Fitting an antibody to a charged face of a YcfA-like protein

Arginines, a lysine and acidic side chains crowd this site on a YcfA-like protein from Alphaproteobacteria, with small nonpolar patches between them. An antibody Fv must cover that surface while compensating polar groups for the water they lose. Every structure and binding outcome here comes from computation, not experiment.

The target: MCALRTIRLIDRMRKNPQSDWKIDDVITVCREHGLQCQPPRGGGSHYKVAHDRIREIVTIPYKRPIKPVYIRKLVKLVDAVEGR

The starting Fv: VH: DVQLQESGPSLVKPSQTLSLTCSVTGDSITSGHWSWIRKFPGNRLEYMGYVLYRGRAYYNPSLKSRISITRDTSKNQYYLDLNSVTTEDTATYYCANALLDYWGQGTLVTVSA VL: DIVLTQSPATLSVTPGNSVSLSCRASQSVDSWLHWYQQKSHESPRLLIKFASTLESGIPSRFSGSGSGTDFTLSINSVETEDFGMYFCQQSHRGGRTFGGGTKLEIK

Modelled complex:
């Protein structure tokens, strides 16, 4: 049986960071790639996204649409973690 | 619901390779990253390592020369290989997802002559 | 490596009383500290994530506090089902590490 290749959410983000991305998409990417995704505390507006083997921490506002600069930062972090 | 199940031998001789399988149902292993943890006699837990979406693995430095974590996406399984075992490797071995909110039941592996 | 030191190693409590369990990190782990319960013959169960966020389905008598190096798990009005092992785990740096555990047992 042939394995079917699926297009990952991160690959779609890499190709088109200017799409209408929402915070749920970021949370899904974090789950898929083992990133830690801490919601904002006490009325804050930014999620913290990190990985225990990468020094950089990315802060991402949850307001939709998430601006492309934050999507590109998320993609860079995922690529570093996956060794791409 | 995601379910994880460990399988493999319950007894391994010193100097051999300990090989375990984690079978995942309810989700594709390509949708996350997957861990091995062990619990020693005396209730100490050790995070052994994990394998990522594209197959890259990260290992506990204390195990790095002996450990390999791999996956087979067609079988929806991932694996632990621990080389050159000693009696100090006797433990209950768990597979778990990367967020450690889903765990297998654990499998006791005894290393004994 | 970040070492997590849990104290006390064993805590004896009468059901109905409240307890606090300590986890101290050898260097800052920010808020990236999580708490697990493991009862006899069971797999660990996530209780608290990110120091203070209660996992869905966990009773509200459990709470967590702290940041940096000093963390506390509190159990208000301990119930008989709460006895077992409690572990802290950090995910901030140097891999992912567990504390040595605290055994909560009936007095």
């Amino acid at each position: 049986m042939c394995a079917l290749r699926t297009i990952r959410l991160i690959d779609r983000m890499r190709k088109n960071p200017q799409s209408d991305w929402k915070i749920d998409d970021v949370i899904t990417v974090c789950r898929e790639h083992g990133l830690q995704c801490q919601p904002p505390r006490g009325g804050g507006s930014h999620y913290k996204v990190a990985h225990d083997r990468i020094r950089e921490i990315v802060t991402i506002p949850y307001k939709r649409p998430i601006k492309p600069v934050y999507i590109r930062k998320l993609v860079k972090l995922v690529d570093a973690v996956e060794g791409r | 619901d995601v379910q994880l199940q460990e399988s493999g031998p319950s007894l391994v001789k010193p100097s051999q390779t300990l090989s375990l399988t984690c079978s995942v149902t309810g989700d594709s292993i390509t949708s996350g990253h997957w861990s091995w943890i062990r619990k020693f006699p005396g209730n100490r837990l050790e995070y052994m390592g994990y394998v990522l979406y594209r197959g890259r693995a990260y290992y506990n430095p204390s195990l790095k020369s002996r450990i390999s974590i791999t996956r087979d996406t067609s079988k929806n399984q991932y694996y632990l290989d621990l080389n050159s075992v000693t009696t100090e490797d006797t433990a209950t071995y768990y597979c778990a997802n990367a967020l450690l909110d889903y765990w297998g039941q654990g499998t006791l592996v005894t290393v004994s002559a | 490596d970040i070492v997590l030191t849990q104290s006390p190693a064993t805590l004896s409590v009468t059901p109905g009383n409240s307890v606090s369990l300590s986890c101290r990190a050898s260097q800052s782990v920010d808020s990236w500290l999580h708490w697990y319960q493991q009862k006899s013959h069971e797999s660990p169960r996530l209780l608290i994530k990110f120091a203070s966020t209660l996992e869905s389905g966990i009773p509200s008598r459990f709470s967590g506090s702290g940041s940096g190096t000093d963390f506390t798990l509190s159990i208000n009005s301990v119930e008989t089902e709460d006895f077992g092992m409690y572990f802290c785990q950090q995910s901030h740096r140097g891999g992912r590490t567990f504390g040595g555990g605290t055994k909560l047992e009936i007095k």

Numbering is sequential along each chain. Antibody residues carry VH or VL, and all others are the target's. Each mutant is built on the working design, the best so far, and compared with it.

We begin with arginine in place of VH Gly32, which grazes Arg31, and glutamine in place of both VH Tyr58, against Arg53, and VL Phe50, against Cys37 and Gln38. Where does this mutant stand in predicted binding? Far behind. No reliable pose emerges, so contacts cannot explain the loss.

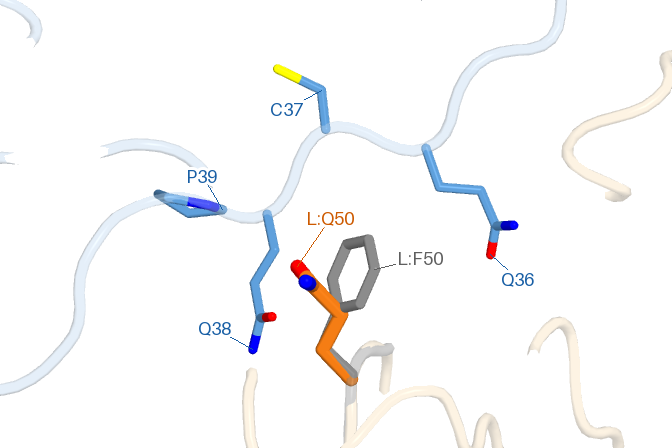
Glutamine in place of VL Phe50, overlaid on the earlier pose near Cys37 and Gln38, with the old side chain gray, the new orange and target residues blue. Each close-up shows one of several predicted models, with close polar atoms joined by dashes; the description keeps to bonds found in a majority of the models.

Next come glycine in place of VH Tyr58, on Arg53, asparagine in place of VL Ser31, near Gln38, and alanine in place of VL Ser91, which hydrogen-bonds to Gln36. Is modelled binding more or less avid? Less. The asparagine bonds to Gln38, but glycine hardly reaches Arg53 and alanine merely rests on Gln36, losses that probably outweigh the gain.

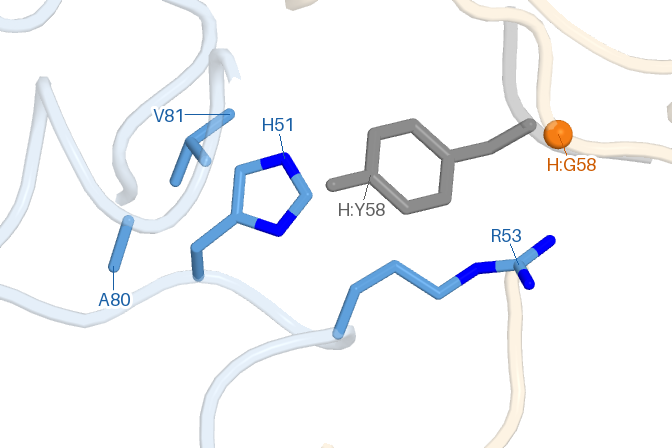
Glycine in place of VH Tyr58, by Arg53 and Val81.

Take aspartate in place of VH Thr30, bonded to Arg8, glutamine in place of VL Trp32, lying across Gln36, Lys48 and Ala50, and arginine in place of VL Ser91, bonded to Gln36. Is the predicted binder better, worse or equivalent? Equivalent, but in a different pose. The aspartate pairs with Arg31 and both VL newcomers meet Arg53, apparently trading one interface for another.

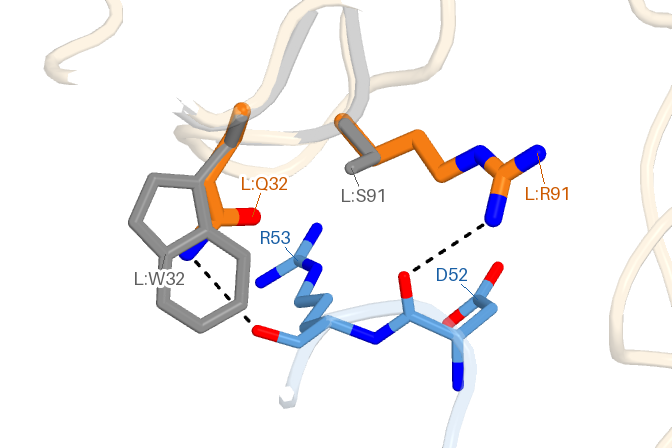
Glutamine in place of VL Trp32 and arginine in place of VL Ser91, by Asp52 and Arg53, with the old binder overlaid on the new pose.

Now glycine goes in place of both VH Ser31, grazing Glu32, and VL Asp30, salt-bridged to Lys48, with methionine in place of VH Tyr53, on Arg8, His33 and Glu82. Is computed binding unchanged? Essentially, yes. Methionine keeps Arg8 and Glu82, and new hydrogen bonds from VH CDR1 may offset the lost bridge.

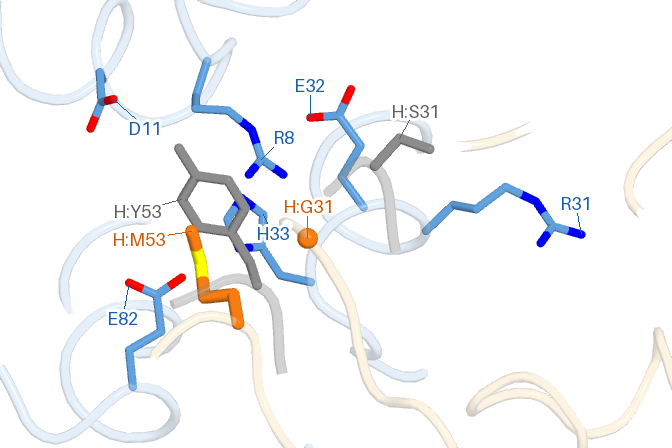
Methionine in place of VH Tyr53 and glycine in place of VH Ser31, near Arg8, Glu32 and Glu82.

Consider glutamine in place of VH Gly32, near Arg31, phenylalanine in place of VH Tyr58, on Arg53 and bonded to the Val81 backbone, and isoleucine in place of VL Ser52, bonded to Arg41. Does this enhance predicted binding? Yes, and it becomes the working design. The new side chains pack on Arg31, Arg53 and Arg41 respectively. Arginine's carbon stem and flat tip offer surface to cover, which may be the shared benefit.

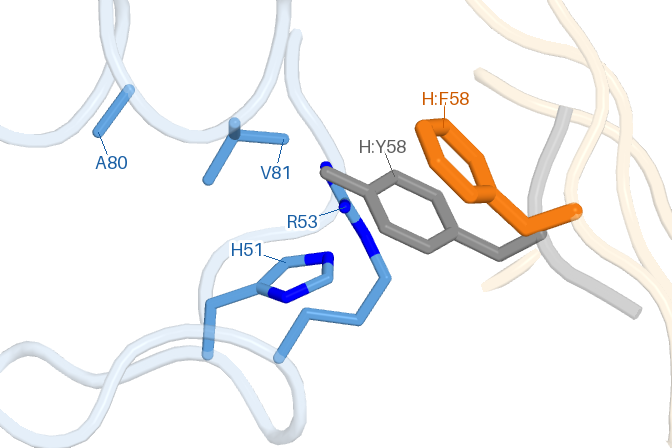
Phenylalanine in place of VH Tyr58, by Arg53 and Val81.

With aspartate in place of VH Phe58, on Arg53, and histidine in place of VL Arg96, salt-bridged to Asp52, where does modelled binding stand? About level. Histidine scarcely touches Asp52, but the aspartate bridges to Arg53, so one ion pair may substitute for another.

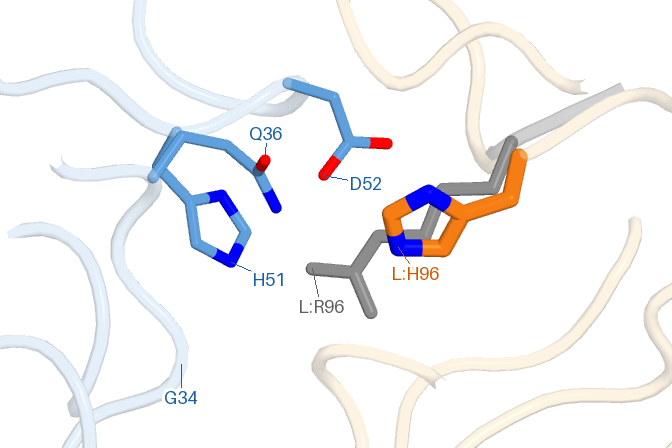
Histidine in place of VL Arg96, near Gln36 and Asp52.

Try alanine in place of VH His33, which bonds to Glu82 and the target's His33 backbone, and isoleucine in place of VL Thr53, which has no stable contact. Is predicted binding more or less avid? More, and both swaps stay. Isoleucine packs on Pro39, a natural nonpolar partner. Alanine makes little contact but may let neighbours settle: VH Gln32 now bonds to Arg31, and VH Arg56 to the Ala80 and Val81 backbone.

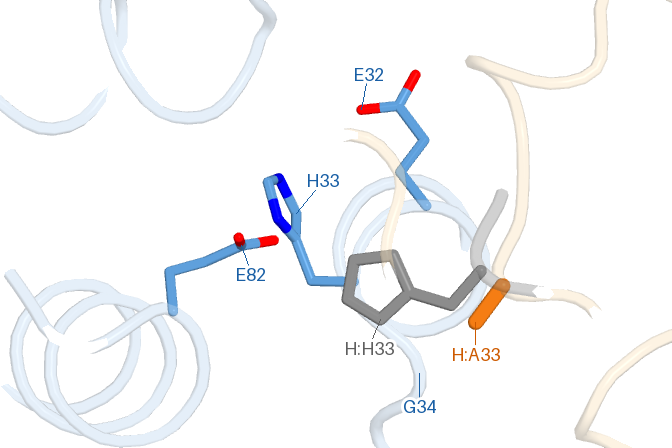
Alanine in place of VH His33, near the target's His33 and Glu82.

Then comes serine in place of VL Phe50, covering Cys37, Gln38 and Pro39, with arginine in place of VL His92, grazing Asp52 and Ile57. Better, worse or equivalent in the model? Equivalent. Serine bonds to Gln38 and arginine to the backbone of Ile54 and Arg55, perhaps repaying the lost ring.

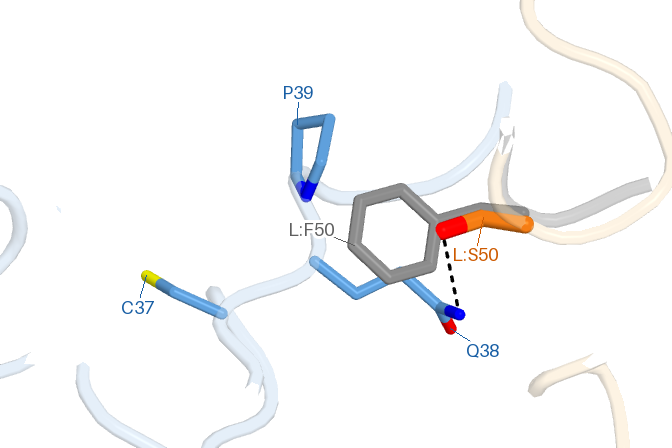
Serine in place of VL Phe50, by Cys37, Gln38 and Pro39.

Put phenylalanine in place of VH Tyr53, on Arg8 and His33, serine in place of VH Tyr102, grazing Arg31, and threonine in place of VL Ile52, on Arg41. Is predicted binding unchanged? Roughly, yes. Serine loses touch and threonine withdraws, while phenylalanine keeps both partners, suggesting the hydroxyl is dispensable.

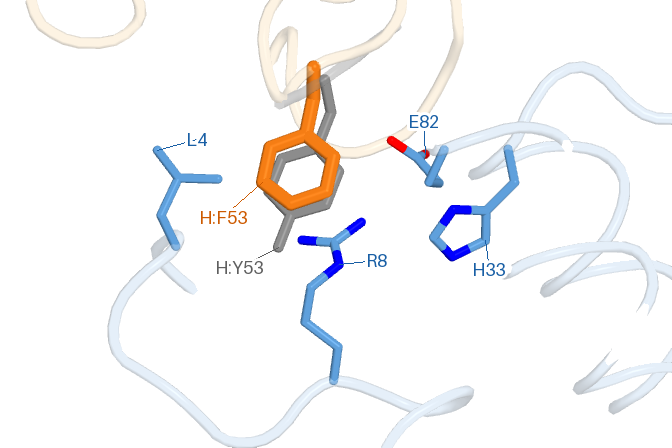
Phenylalanine in place of VH Tyr53, by Arg8 and His33.

Here we have phenylalanine in place of VH Tyr59, whose backbone bonds to Arg53, glutamine in place of VH Leu99, on Arg31, and tyrosine in place of VL Trp32, spanning Gln36, Gln38, Lys48 and Ala50. Is computed binding enhanced? No, it holds steady. The backbone bond survives, and glutamine's bonds to Arg31 and the Leu35 backbone may balance tyrosine's smaller footprint.

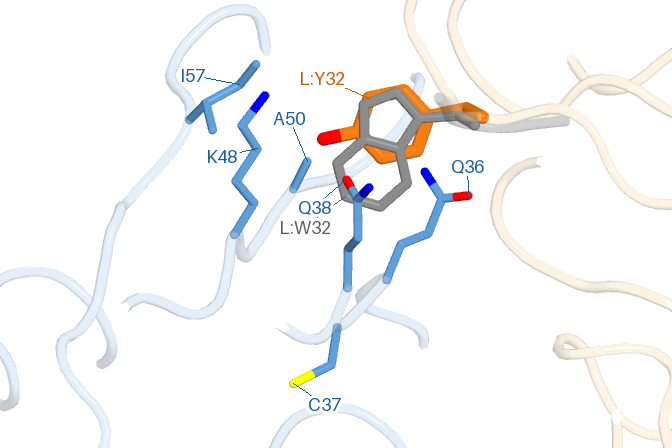
Tyrosine in place of VL Trp32, near Gln36, Lys48 and Ala50.

Suppose we put tyrosine in place of VH Phe58, on His51, Arg53 and Val81, threonine in place of VH Leu99, on Arg31, and arginine in place of VL Phe50, on Cys37 through Pro39. Where does the prediction stand? Far behind. Tyrosine regains its Val81 bond, but threonine loses contact and arginine only skims Pro39. VL Trp32 also leaves Lys48 and Ala50, and VH Asp101 loses its bridge to Arg31, suggesting widespread loosening.

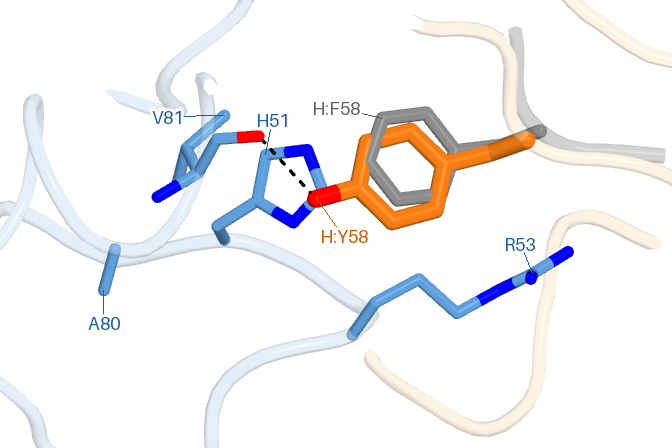
Tyrosine in place of VH Phe58, by His51, Arg53 and Val81.

Next are isoleucine in place of VH Leu52, on Val81 and Glu82, histidine in place of VH Tyr53, on Arg8 and His33, and leucine in place of VL Ile53, on Pro39. Is modelled binding more or less avid? About equally avid. Histidine keeps Arg8, and the aliphatic replacements keep their partners, probably because size and character barely change.

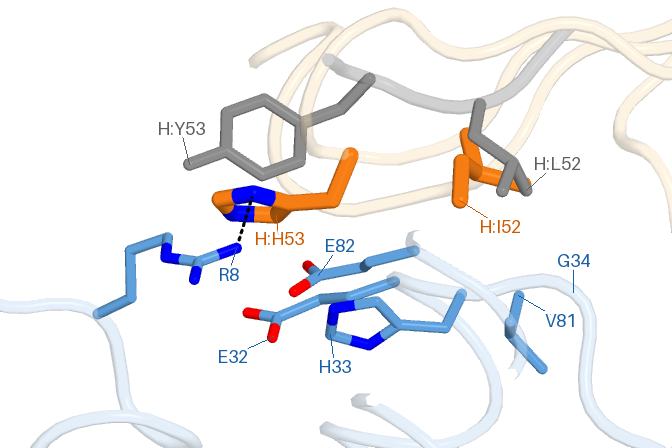
Isoleucine in place of VH Leu52 and histidine in place of VH Tyr53, near Arg8, Val81 and Glu82.

Weigh lysine in place of VH Phe58, on His51, Arg53 and Val81, alanine in place of VL Ser31, grazing Gln38 and Arg41, and tyrosine in place of VL Phe50, on Cys37 through Pro39. Is the predicted binder better, worse or equivalent? Worse. Tyrosine adds a bond to the Cys37 backbone, but lysine retains only Arg53, a like charge, and nearby VH Arg56 loses its backbone partners. Lysine is the likelier cause, though it is not tested alone.

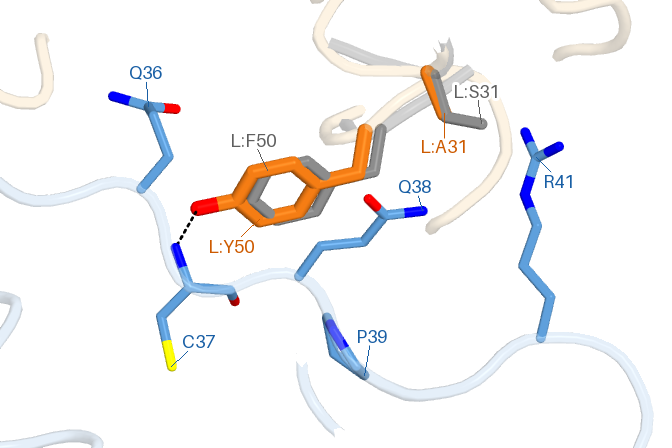
Tyrosine in place of VL Phe50 and alanine in place of VL Ser31, near Cys37, Gln38 and Arg41.

Now take glycine in place of VH Ala33, grazing Glu32, and alanine in place of both VH Tyr50, bonded to His51 and Asp52, and VL Ser31, near Arg41. Is computed binding unchanged? Largely, yes. The tyrosine's contacts vanish, though new ones from VH to Glu32 and Glu82 may compensate.

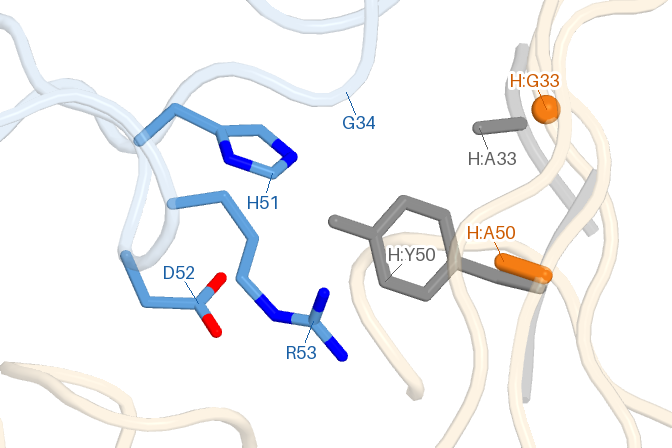
Alanine in place of VH Tyr50 and glycine in place of VH Ala33, near Gly34, His51 and Asp52.

Another mutant has phenylalanine in place of VH Tyr53, on Arg8 and His33, glutamate in place of VH Asp101, bridged to Arg31, and threonine in place of VL Ser91, bonded to Gln36. Does it enhance predicted binding? Yes, and all three carry forward. Each keeps its partners, so the contacts leave the gain unexplained. The same phenylalanine appeared earlier in a level mutant, which tentatively points to the other swaps.

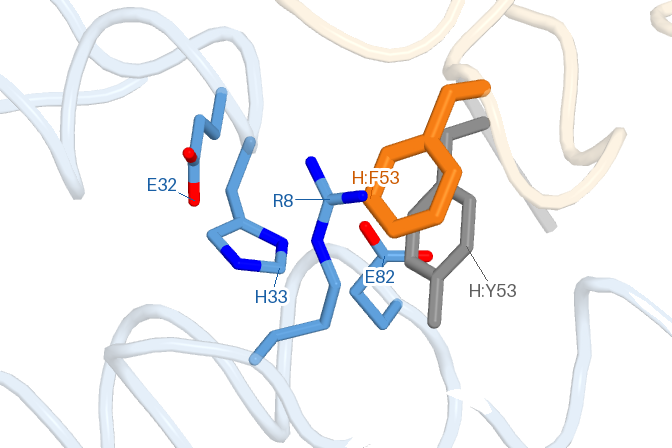
Phenylalanine in place of VH Tyr53, near Arg8, His33 and Glu82.

With tyrosine in place of VH Ser31, grazing Arg8, and leucine in place of VL Phe50, on Cys37 through Pro39, where does modelled binding stand? Level. Tyrosine packs on Arg8. Leucine holds only Gln38, but VL Trp32 picks up Cys37, perhaps covering the gap.

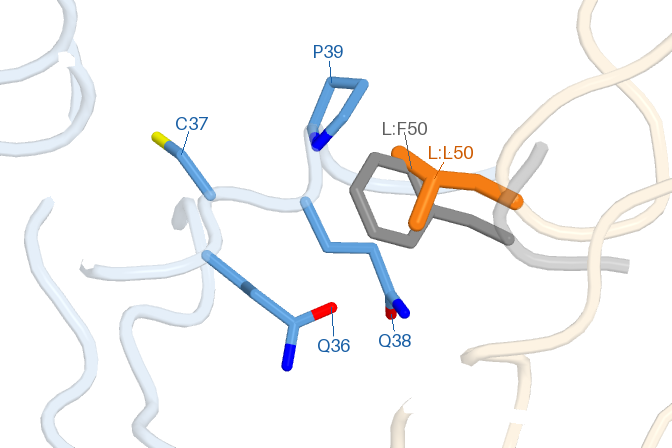
Leucine in place of VL Phe50, by Cys37, Gln38 and Pro39.

Consider glutamine in place of VL Ser31, bonded to Arg41, histidine in place of VL Thr91, bonded to Gln36, and proline in place of VL Arg96, bridged to Asp52. Is predicted binding more or less avid? Far less. Glutamine adds Gln38 and histidine reaches Asp52, but that aspartate loses its salt bridge and its bond from VH Tyr50. An earlier mutant tolerated losing the bridge, so proline's rigidity or histidine's bulk may also matter.

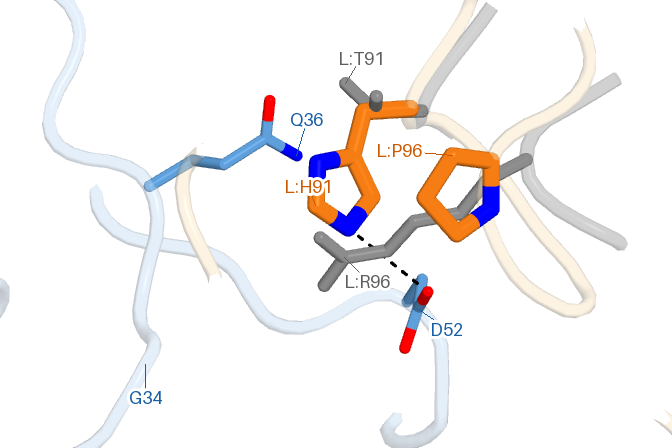
Histidine in place of VL Thr91 and proline in place of VL Arg96, by Gln36 and Asp52.

Take glutamate in place of VH Tyr59, backbone-bonded to Arg53, with leucine in place of VL Phe50, on Cys37 through Pro39. Better, worse or equivalent in the model? Equivalent. Leucine again keeps Gln38, and the Arg53 bond persists, presumably because it needs no particular side chain.

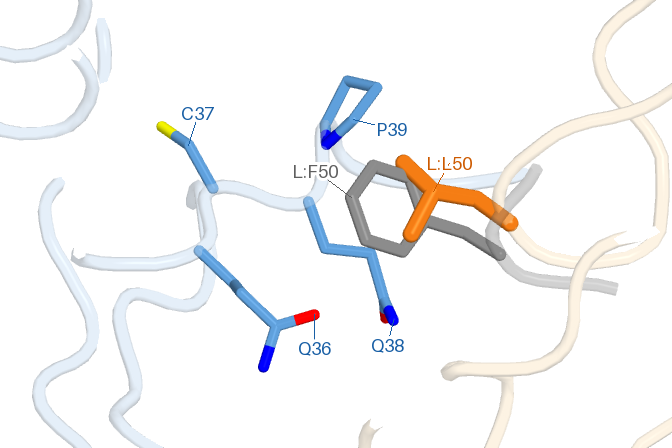
Leucine in place of VL Phe50, near Gln36, Gln38 and Pro39.

The best design carries VH Gln32, Ala33, Phe53, Phe58 and Glu101 with VL Ile52, Ile53 and Thr91. It is predicted to bind far better than the start, with a confidently modelled interface.

Its sequence: VH: DVQLQESGPSLVKPSQTLSLTCSVTGDSITSQAWSWIRKFPGNRLEYMGYVLFRGRAFYNPSLKSRISITRDTSKNQYYLDLNSVTTEDTATYYCANALLEYWGQGTLVTVSA VL: DIVLTQSPATLSVTPGNSVSLSCRASQSVDSWLHWYQQKSHESPRLLIKFAIILESGIPSRFSGSGSGTDFTLSINSVETEDFGMYFCQQTHRGGRTFGGGTKLEIK

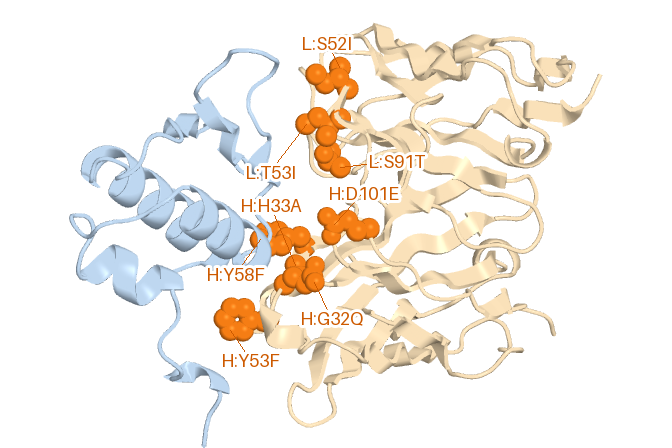
The final complex, target pale blue and binder pale orange, with changed side chains as orange spheres.

So what does this target want? The predictions favor covering its arginines with uncharged side chains: phenylalanine at VH 53 and 58 for Arg8 and Arg53, glutamine at VH 32 for Arg31, and isoleucine at VL 52 for Arg41. They favor aliphatic residues at VL 53 and VH 52 for Pro39 and Val81, a small residue at VH 33, and rings at VL 32 and 50 over Gln36 through Pro39, though smaller replacements can hold level. Polar support comes from an acid at VH 101 for Arg31, a small hydroxyl side chain at VL 91 for Gln36, and arginine at VL 96 for Asp52.

Since swaps come in groups, the cautions are tentative. The predictions argue against glycine, glutamine or lysine at VH 58, glutamine or arginine at VL 50, and histidine at VL 91 combined with proline at VL 96.